Biochemist: The target is a DUF2017 domain-containing protein from Actinokineospora, possibly just one domain of it, and the binder is a nanobody.

Target sequence: MNEHPRGVARRLVAVTRGGAMDPRGPEGALDVLSGPDHRDRLSAVLRELVEATAGMMLCRADSADAEKAFVLDLRDEEGNPVVVDELDPPVRALVRALLAELNGRPEDTGFQLELALLDDPRFDPVDVLVLALLWTVGSIEWCEEHDAPTPGWLV

Starting nanobody: QVQLVESGGGSVQAGGSLRLSCAASGYTSRIQITAWFRQAPGKGDERVAVIYPVIGYTNYADSVKGRFTISQDNAKNTVYLQMNSLKPEDTALYYCASGNPNINSLGLTNWGQGTQVTVSS

The predicted pose of the binder on its target:
């Protein structure tokens, strides 16, 4: 009874975009957090979200220059540069997974997602999932505002 | 800018119930996590419950599972902790915390002052 990772990602995005809290709404989507192999299932859902975000970001870049390596200009809320190596470890890994996807390195994407989900008493896998969702939802909203394409399976 | 104010603490007999409230103001995002923590005398902090309201996820410490329920009223920007079947071991300062996951951190960034709960035998 395993739902496909895209189905899970689609439902989480839909719930996040709708903004309504429903104790029963995302319950099936969060089954990825329980049972055997839950880490592999969560990793697969995260990969779908990261790939979708990367795809939308590539469209935004208007990348006629497809050979250009991607870098992220990370800034805090005050506009100061943020060094990737100084981020909390799960955030650092998720950022690196996104960069790997943007630069066409899918094996590195998988490795970084595994790092993002390592057991740590200070970080919950749900925290990583929520951050990835925020990136995906923000990218969808940007694309809709600018009439840019979004992945068909995601909507 | 998020301000958190706890209320609903007090004294109660073992087996009783209390409902704590965490009222929030200054939210800048619809996506917030909220957690309840407690600190008993001589012990470190324990995360009692957490809620991610936008995705409907909740979780609890094993010590309170089945007895405590975290919930949110979006209309009032208030998170509740319903505490049933209270035990003397639940005596602690209870405080809420909230955060908005962002590029810099997955952590809780806003903390309330706390409300005392005392459960007598």
């Amino acid at each position: 009874m395993n739902e496909h990772p895209r189905g899970v990602a689609r439902r989480l995005v839909a719930v996040t975009r709708g903004g309504a809290m429903d104790p029963r709404g995302p319950e099936g989507a969060l089954d990825v957090l329980s049972g055997p192999d839950h880490r592999d299932r969560l990793s697969a859902v995260l990969r779908e979200l990261v790939e979708a975000t990367a795809g939308m970001m590539l469209c935004r870049a208007d990348s006629a220059d497809a050979e250009k390596a991607f870098v992220l200009d990370l800034r805090d809320e005050e506009g100061n540069p943020v060094v990737v190596d100084e981020l909390d470890p799960p955030v650092r890994a998720l950022v690196r997974a996104l960069l790997a996807e943007l630069n066409g390195r899918p094996e590195d994407t998988g490795f970084q997602l595994e790092l993002a989900l390592l057991d740590d008493p200070r970080f919950d896998p749900v925290d990583v999932l929520v951050l990835a969702l925020l990136w995906t939802v923000g990218s969808i909203e940007w694309c809709e505002e600018h009439d840019a394409p979004t992945p068909g399976w995601l909507v | 800018q998020v301000q958190l104010v706890e209320s609903g603490g007090g004294s109660v007999q073992a087996g009783g119930s209390l409902r704590l409230s965490c009222a929030a103001s200054g939210y800048t995002s619809r996506i917030q996590i909220t957690a309840w923590f407690r600190q008993a005398p001589g012990k470190g902090d324990e995360r009692v419950a957490v809620i991610y309201p936008v995705i409907g996820y909740t979780n609890y410490a094993d010590s309170v599972k089945g007895r405590f329920t975290i919930s949110q009223d979006n209309a009032k920007n208030t998170v509740y902790l319903q505490m049933n079947s209270l035990k003397p071991e639940d005596t602690a300062l209870y405080y809420c915390a909230s955060g908005n996951p962002n590029i810099n951190s997955l952590g809780l960034t806003n903390w309330g002052q706390g409300t005392q709960v005392t459960v007598s035998s």

What is the site like?

Structural biologist: It is mostly helical, with hydrophobic target residues such as Leu30, Val91, Val126 and Val130 alongside the acidic Asp76, Asp124 and Asp127. Numbering runs sequentially along each chain, without an antibody scheme. All structures and outcomes here are computed, so better or worse reflects a prediction rather than an assay.

Biochemist: What happens with Pro53Ser in the nanobody's CDR2 and Thr109Asp in CDR3?

Structural biologist: The design ranks better, and both substitutions carry forward. Neither position holds a steady contact before or after, although binder Val54 now reaches target Val130. An indirect effect on loop shape is possible, but neither substitution can be singled out.

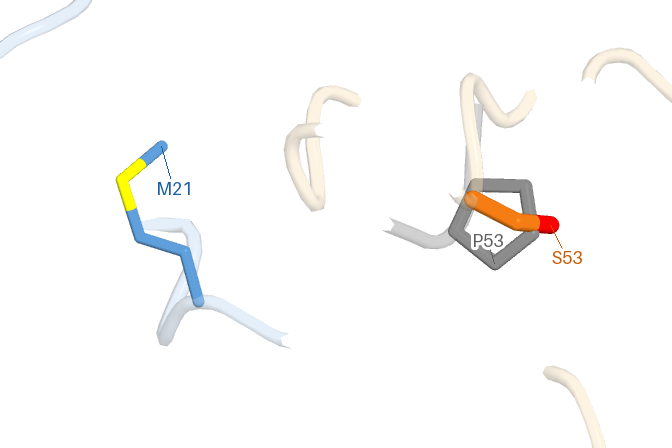
Pro53Ser near target Met21, with the old side chain gray, the new one orange and the target blue. These views use one predicted model apiece and draw its polar contacts as dashes; a bond that most other predictions lack is treated as absent in the text.

Biochemist: Building on that, what about Val54Ile and Ile103Leu?

Structural biologist: Predicted binding is weaker. Binder Ile54 keeps target Thr16 and Val130 and adds Leu134, while residue 103 in CDR3 keeps target Leu74 but trades Leu87 for Trp135. Both side chains stay hydrophobic, and the contacts don't explain the loss. Like any pair that ranks worse, this one is dropped.

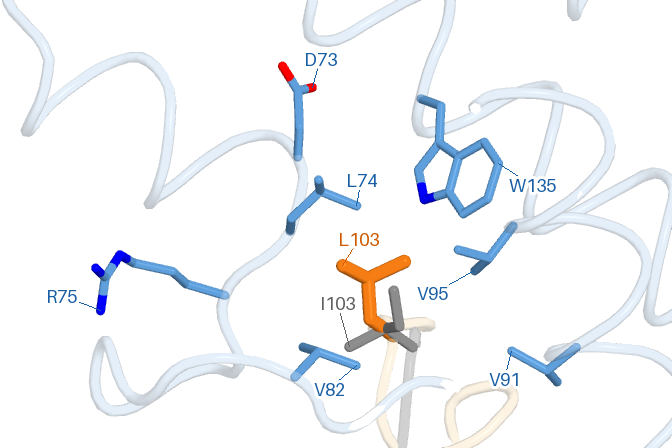
Ile103Leu among target Leu74, Val82 and Trp135.

Biochemist: And Ile103Met with Asn104Arg, both in CDR3?

Structural biologist: That is a predicted loss. Methionine also exchanges target Leu87 for Trp135, while arginine rests against target Val82, which asparagine only grazed. This hydrophobic patch may prefer isoleucine's compact, branched shape to a flexible chain, though the two effects aren't separated.

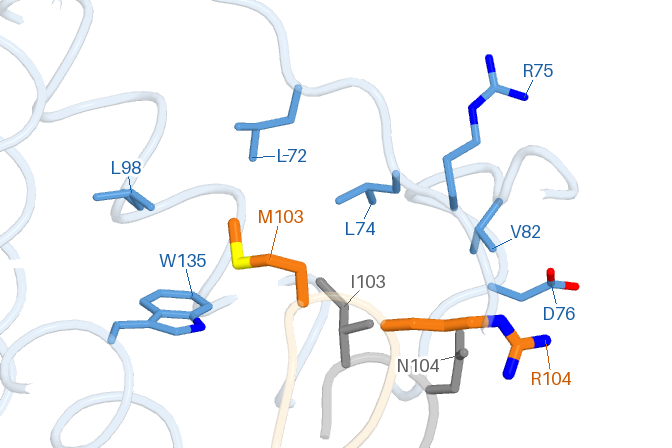
Ile103Met and Asn104Arg with target Leu74, Asp76, Val82 and Trp135.

Biochemist: How do Tyr57Val in CDR2 and Asn102Asp in CDR3 fare?

Structural biologist: They rank worse. Binder Tyr57 spans target Leu30, Leu33 and Val126, whereas valine reaches only Leu30, probably because it is too small to cover the patch. Binder Asp102 loses asparagine's faint contact with target Glu77, perhaps because like charges repel.

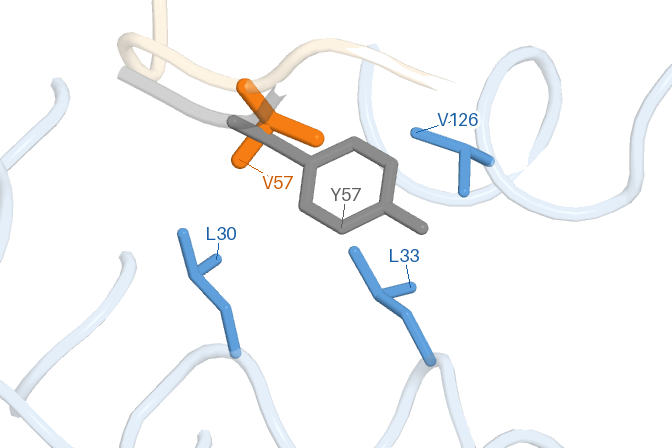
Tyr57Val beside target Leu30, Leu33 and Val126.

Biochemist: What do Ile55Arg and Tyr57Ile do in CDR2?

Structural biologist: They give a large predicted loss. Both original residues lie against target Leu30, and the variant cannot be placed reliably, so its contacts are unknown. Bringing a charge to a hydrophobic patch while removing an aromatic ring is a plausible cause.

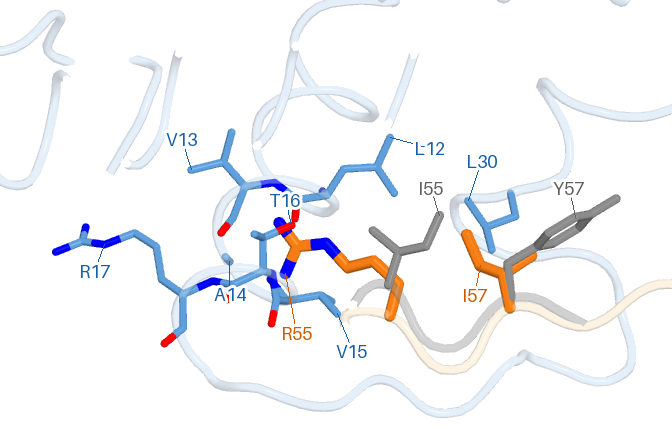
Ile55Arg and Tyr57Ile laid onto the earlier design's pose, near target Val15, Thr16 and Leu30.

Biochemist: Suppose Tyr57Ile comes with Ile55Leu?

Structural biologist: That is expected to reduce affinity. Binder residue 55 moves from target Leu30 to Thr16 and Leu133, and Ile57 retains only target Leu30. Since the previous design shares Tyr57Ile and falls much further, leucine appears better tolerated than arginine at 55.

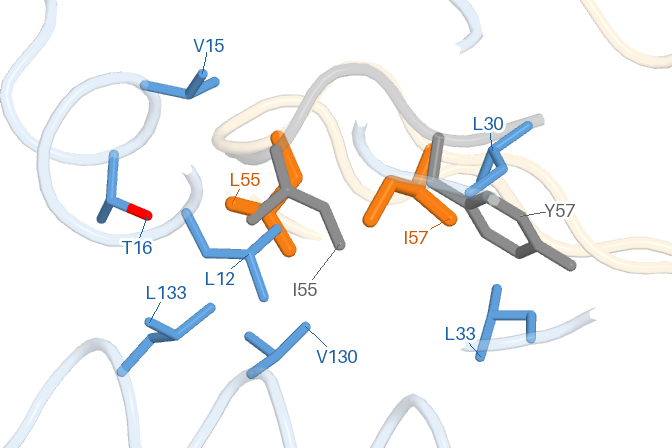
Ile55Leu and Tyr57Ile with target Thr16, Leu30, Leu33 and Leu133.

Biochemist: What about Ile55Phe, Tyr57Leu, Asn102His and Asn104Gln together?

Structural biologist: The design ranks far worse, with no dependable binding geometry. Binder Asn102 and Asn104 made only light contacts, so I suspect disruption where Ile55 and Tyr57 met target Leu30. With four substitutions, that remains an inference.

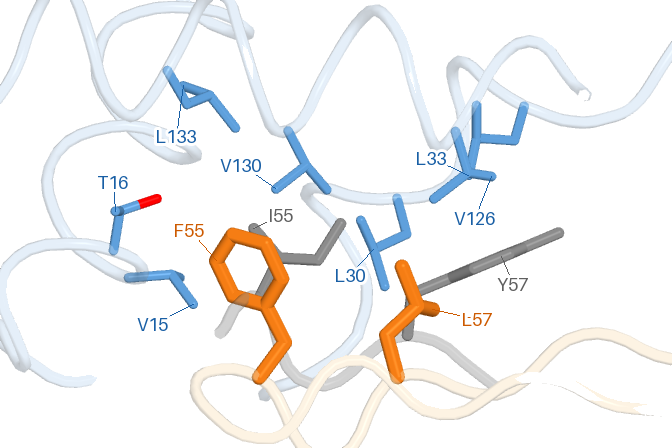
Ile55Phe and Tyr57Leu near target Leu30, Leu33 and Val126.

Biochemist: And Tyr52Pro in CDR2 with Leu106Trp in CDR3?

Structural biologist: Predicted binding is much weaker, and the nanobody's placement becomes uncertain. Binder Tyr52 lay against target Val126 and hydrogen-bonded to Asp127, a bond proline's side chain cannot make. Binder Leu106 nestled among target Pro90, Val91, Phe123, Asp127 and Leu131, where tryptophan may be too bulky.

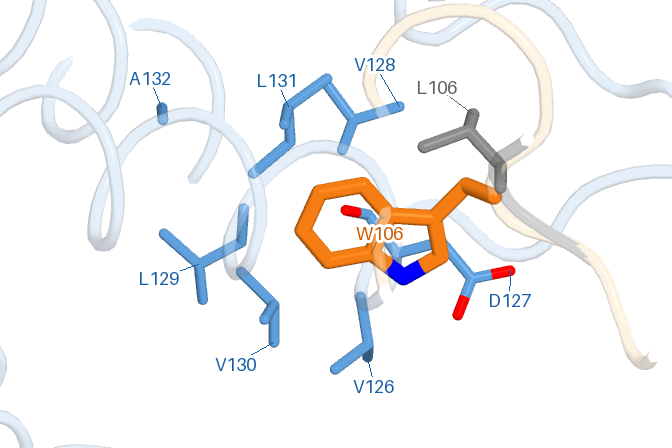
Leu106Trp laid onto the earlier design's pose, beside target Asp127, Val128 and Leu131.

Biochemist: How does Tyr57Leu with Leu106Phe compare?

Structural biologist: It is expected to hurt. Binder Leu57 loses target Leu33 and Val126, and Phe106 keeps only target Val91 and Leu131. Binder Val54 and Pro101 also lose their packing against target Val130. The larger ring at 106 seems to fit less closely than leucine.

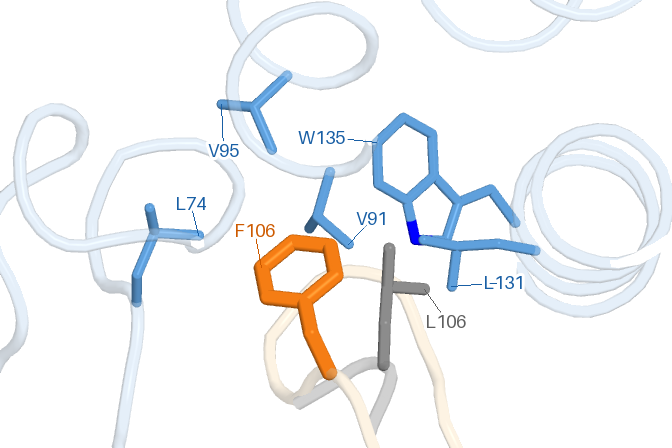
Leu106Phe near target Val91 and Leu131, with the old binder laid onto the new pose.

Biochemist: What comes of Ser53Pro and Gly56Asp in CDR2?

Structural biologist: A predicted loss. The restored proline has no steady contact, and residue 56 goes from brushing target Met21 and Pro23 to brushing Pro26 and Leu30. Binder Val54 loses target Val130 and binder Leu106 loses target Pro90, so the cost may be indirect.

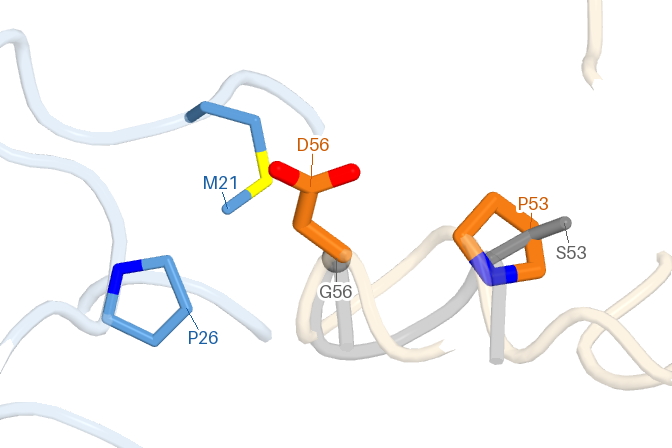
Gly56Asp and Ser53Pro with target Met21 and Pro26.

Biochemist: And Val54His with Leu106Phe?

Structural biologist: The pair ranks worse, and the nanobody shifts on the target. Valine sat against target Thr16 and Val130, but the larger, more polar histidine only skims Thr16. Binder Phe106 keeps target Val91 and exchanges leucine's other partners for Val95 and Trp135. Either substitution could drive the shift.

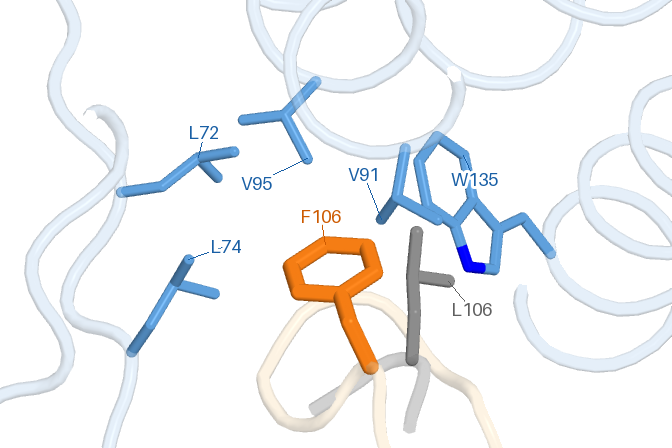
Leu106Phe near target Val91, Val95 and Trp135, with the old binder laid onto the new pose.

Biochemist: What about Val54Asn and Gly56Ser?

Structural biologist: They are expected to reduce affinity, and the pose again moves. Binder Asn54 gives up target Thr16 and Val130 for a glancing contact with Val15, while the new serine has no lasting partner. A polar amide probably replaces valine's hydrophobic surface poorly.

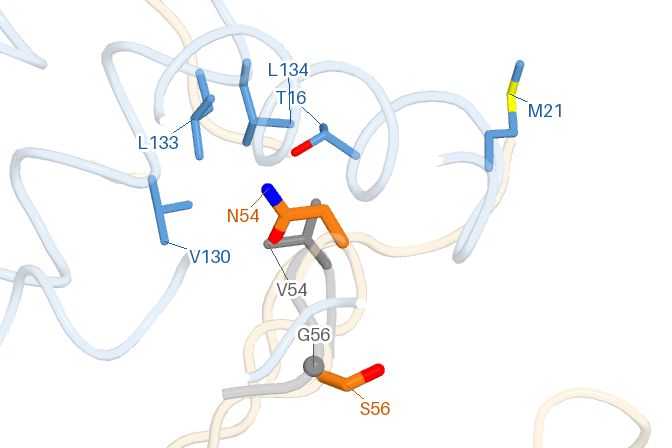
Val54Asn and Gly56Ser near target Thr16, Met21 and Val130.

Biochemist: How do Tyr52Asp, Gly56Ser, Ile103Leu and Leu106Phe do together?

Structural biologist: The predicted loss is large, and no trustworthy pose emerges. Aspartate puts a negative charge where tyrosine bonded to target Asp127, which could be repulsive. The CDR3 substitutions may also disturb packing around target Leu87 and Phe123.

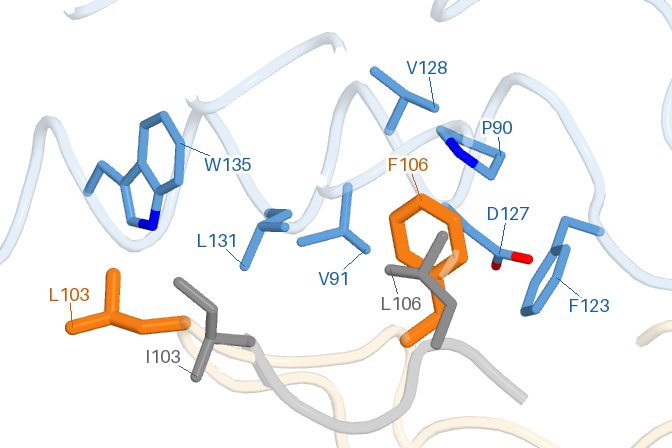
Leu106Phe and Ile103Leu with target Val91, Phe123, Leu131 and Trp135.

Biochemist: And Tyr52Asp with Asn102Ile?

Structural biologist: That ranks far worse, again without a reliable pose. Binder Asn102 only grazed target Glu77 and Leu131, so the likelier cause is replacing tyrosine's ring and hydrogen bond with an acid near target Asp124 and Asp127. Tyr52Asp is not isolated here, however.

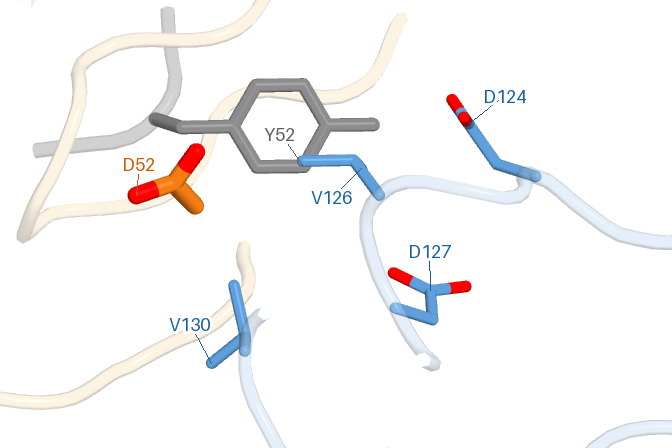
Tyr52Asp beside target Asp124, Val126, Asp127 and Val130.

Biochemist: What happens with Gln32Ser in CDR1 and Asn104Arg?

Structural biologist: Predicted binding is stronger, making this the best design so far. Where asparagine made only faint contacts, binder Arg104 lies along target Asp76 and Val82, forms a salt bridge with Asp76 and hydrogen-bonds to the Pro81 backbone. Binder Ser32 stays marginal, as glutamine was. Arginine's reach and charge seem to suit this acidic loop, but context matters: alongside Ile103Met it made no such bridge.

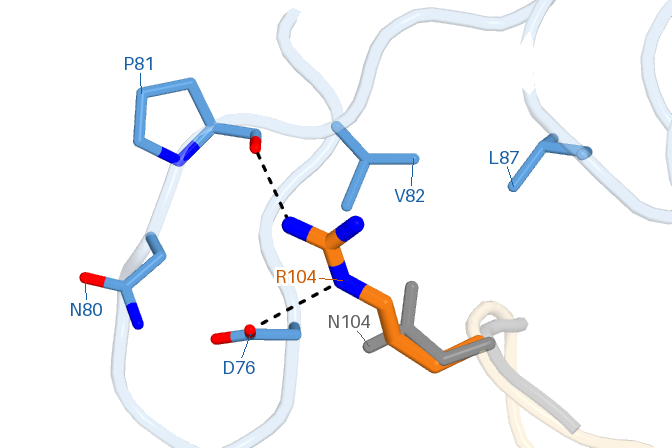
Asn104Arg with target Asp76, Pro81 and Val82.

Biochemist: From that design, what do Ser53Ala and Ile103Thr do?

Structural biologist: They are expected to hurt badly. Binder residue 53 still has no steady contact. Isoleucine at 103 was against target Asp76, Val82 and Leu87, whereas threonine hydrogen-bonds to target Trp135. Binder Ser105 gains a hydrogen bond to target Asp88 too, but these bonds apparently don't repay the lost packing.

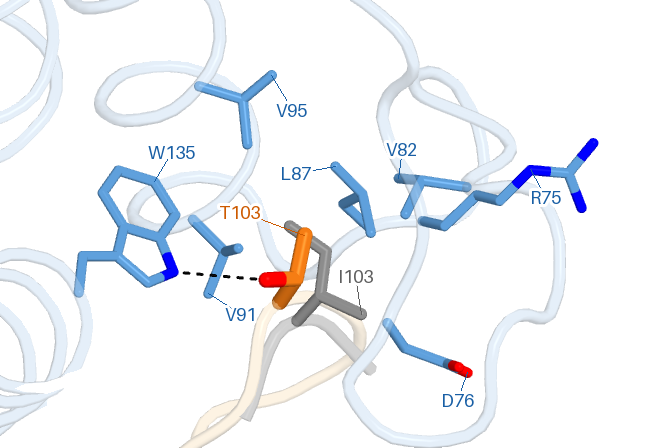
Ile103Thr among target Asp76, Val82, Leu87 and Trp135.

Biochemist: How about Arg30Asn in CDR1 with Tyr52His, Val54Leu and Tyr57Leu?

Structural biologist: Predicted binding is far weaker. Binder residue 30 loses its hydrogen bond to the target Thr16 backbone. Histidine keeps target Val126 but loses Val130 and the bond to Asp127. Binder Leu57 lets go of target Leu30, and residue 54 touches only lightly before and after. Several losses probably add up.

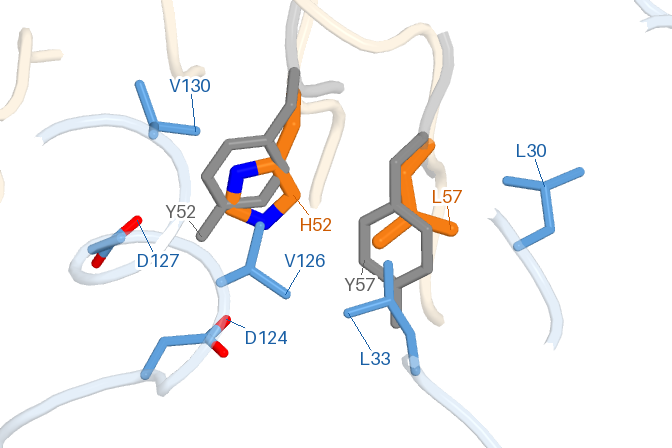
Tyr52His and Tyr57Leu with target Leu30, Leu33, Val126 and Asp127.

Biochemist: And Ile31Glu, Ser53Pro, Gly56Asp and Leu108Tyr?

Structural biologist: That is a large predicted gain, and all four are kept. In CDR1, Glu31 rests on target Leu134, while isoleucine had no steady contact in the best design so far. Binder Asp56 settles against target Met21, which glycine only brushed. Binder Arg30 adds a hydrogen bond to the target Val15 backbone, and binder Ile55 gains target Val130, though binder Pro101 loses target Leu131.

Positions 53 and 108, the latter in CDR3, have no steady contact either way, and neither new acid forms a salt bridge. Ser53Pro with Gly56Asp ranked worse earlier, so the gain presumably depends on the other substitutions or the changed background. The contacts explain it only partly.

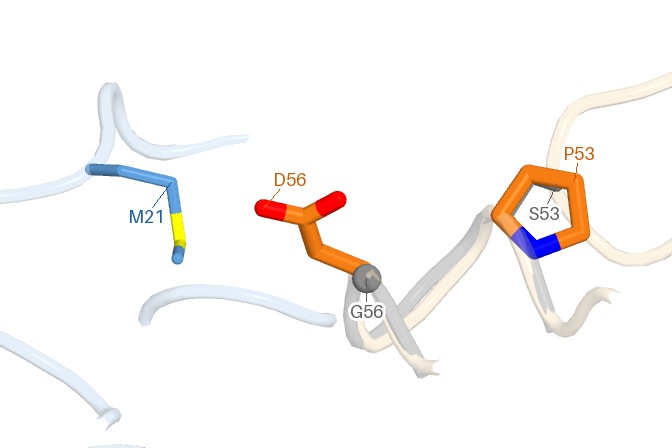
Gly56Asp and Ser53Pro beside target Met21.

Biochemist: Which design is best overall?

Structural biologist: That one, which ranks far better than the start. It carries Ile31Glu, Gln32Ser, Gly56Asp, Asn104Arg, Leu108Tyr and Thr109Asp, with position 53 back to proline.

Final nanobody: QVQLVESGGGSVQAGGSLRLSCAASGYTSRESITAWFRQAPGKGDERVAVIYPVIDYTNYADSVKGRFTISQDNAKNTVYLQMNSLKPEDTALYYCASGNPNIRSLGYDNWGQGTQVTVSS

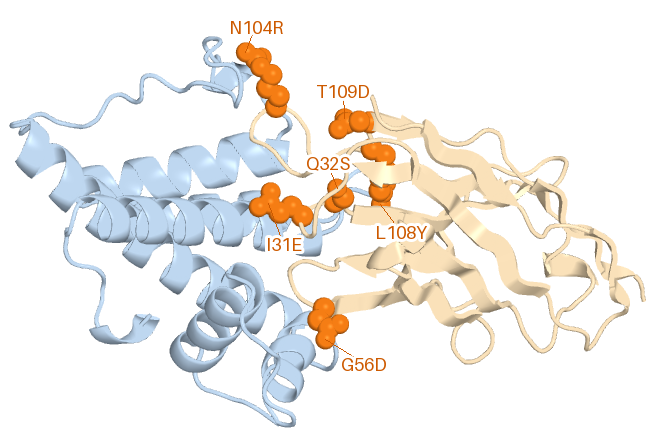
The whole final complex, with the target pale blue, the binder pale orange and side chains that differ from the start as orange spheres.

Biochemist: So what does this target want from a binder?

Structural biologist: The predictions favor closely fitted hydrophobic packing from CDR2 and CDR3. In CDR2, that means tyrosine at 52 to hydrogen-bond with target Asp124 and Asp127, tyrosine at 57 to span target Leu30, Leu33 and Val126, and valine and isoleucine at 54 and 55 against target Val130. In CDR3, it means isoleucine at 103 by target Leu74 and Leu87, and leucine at 106 among target Val91, Phe123 and Leu131.

Around that core, they favor binder arginines: 104 paired with target Asp76, framework position 47 with target Asp124, and 30 with the target backbone at Val15 and Thr16. Acids at binder positions 31 and 56 fit in the final combination.

They disfavor replacing either tyrosine, arginine at 55, polar residues at 54 or 103, and aromatic bulk at 106. Even conservative swaps at 54 and 103 appear only in designs that rank worse. Because the substitutions came in groups, each of these preferences is an inference.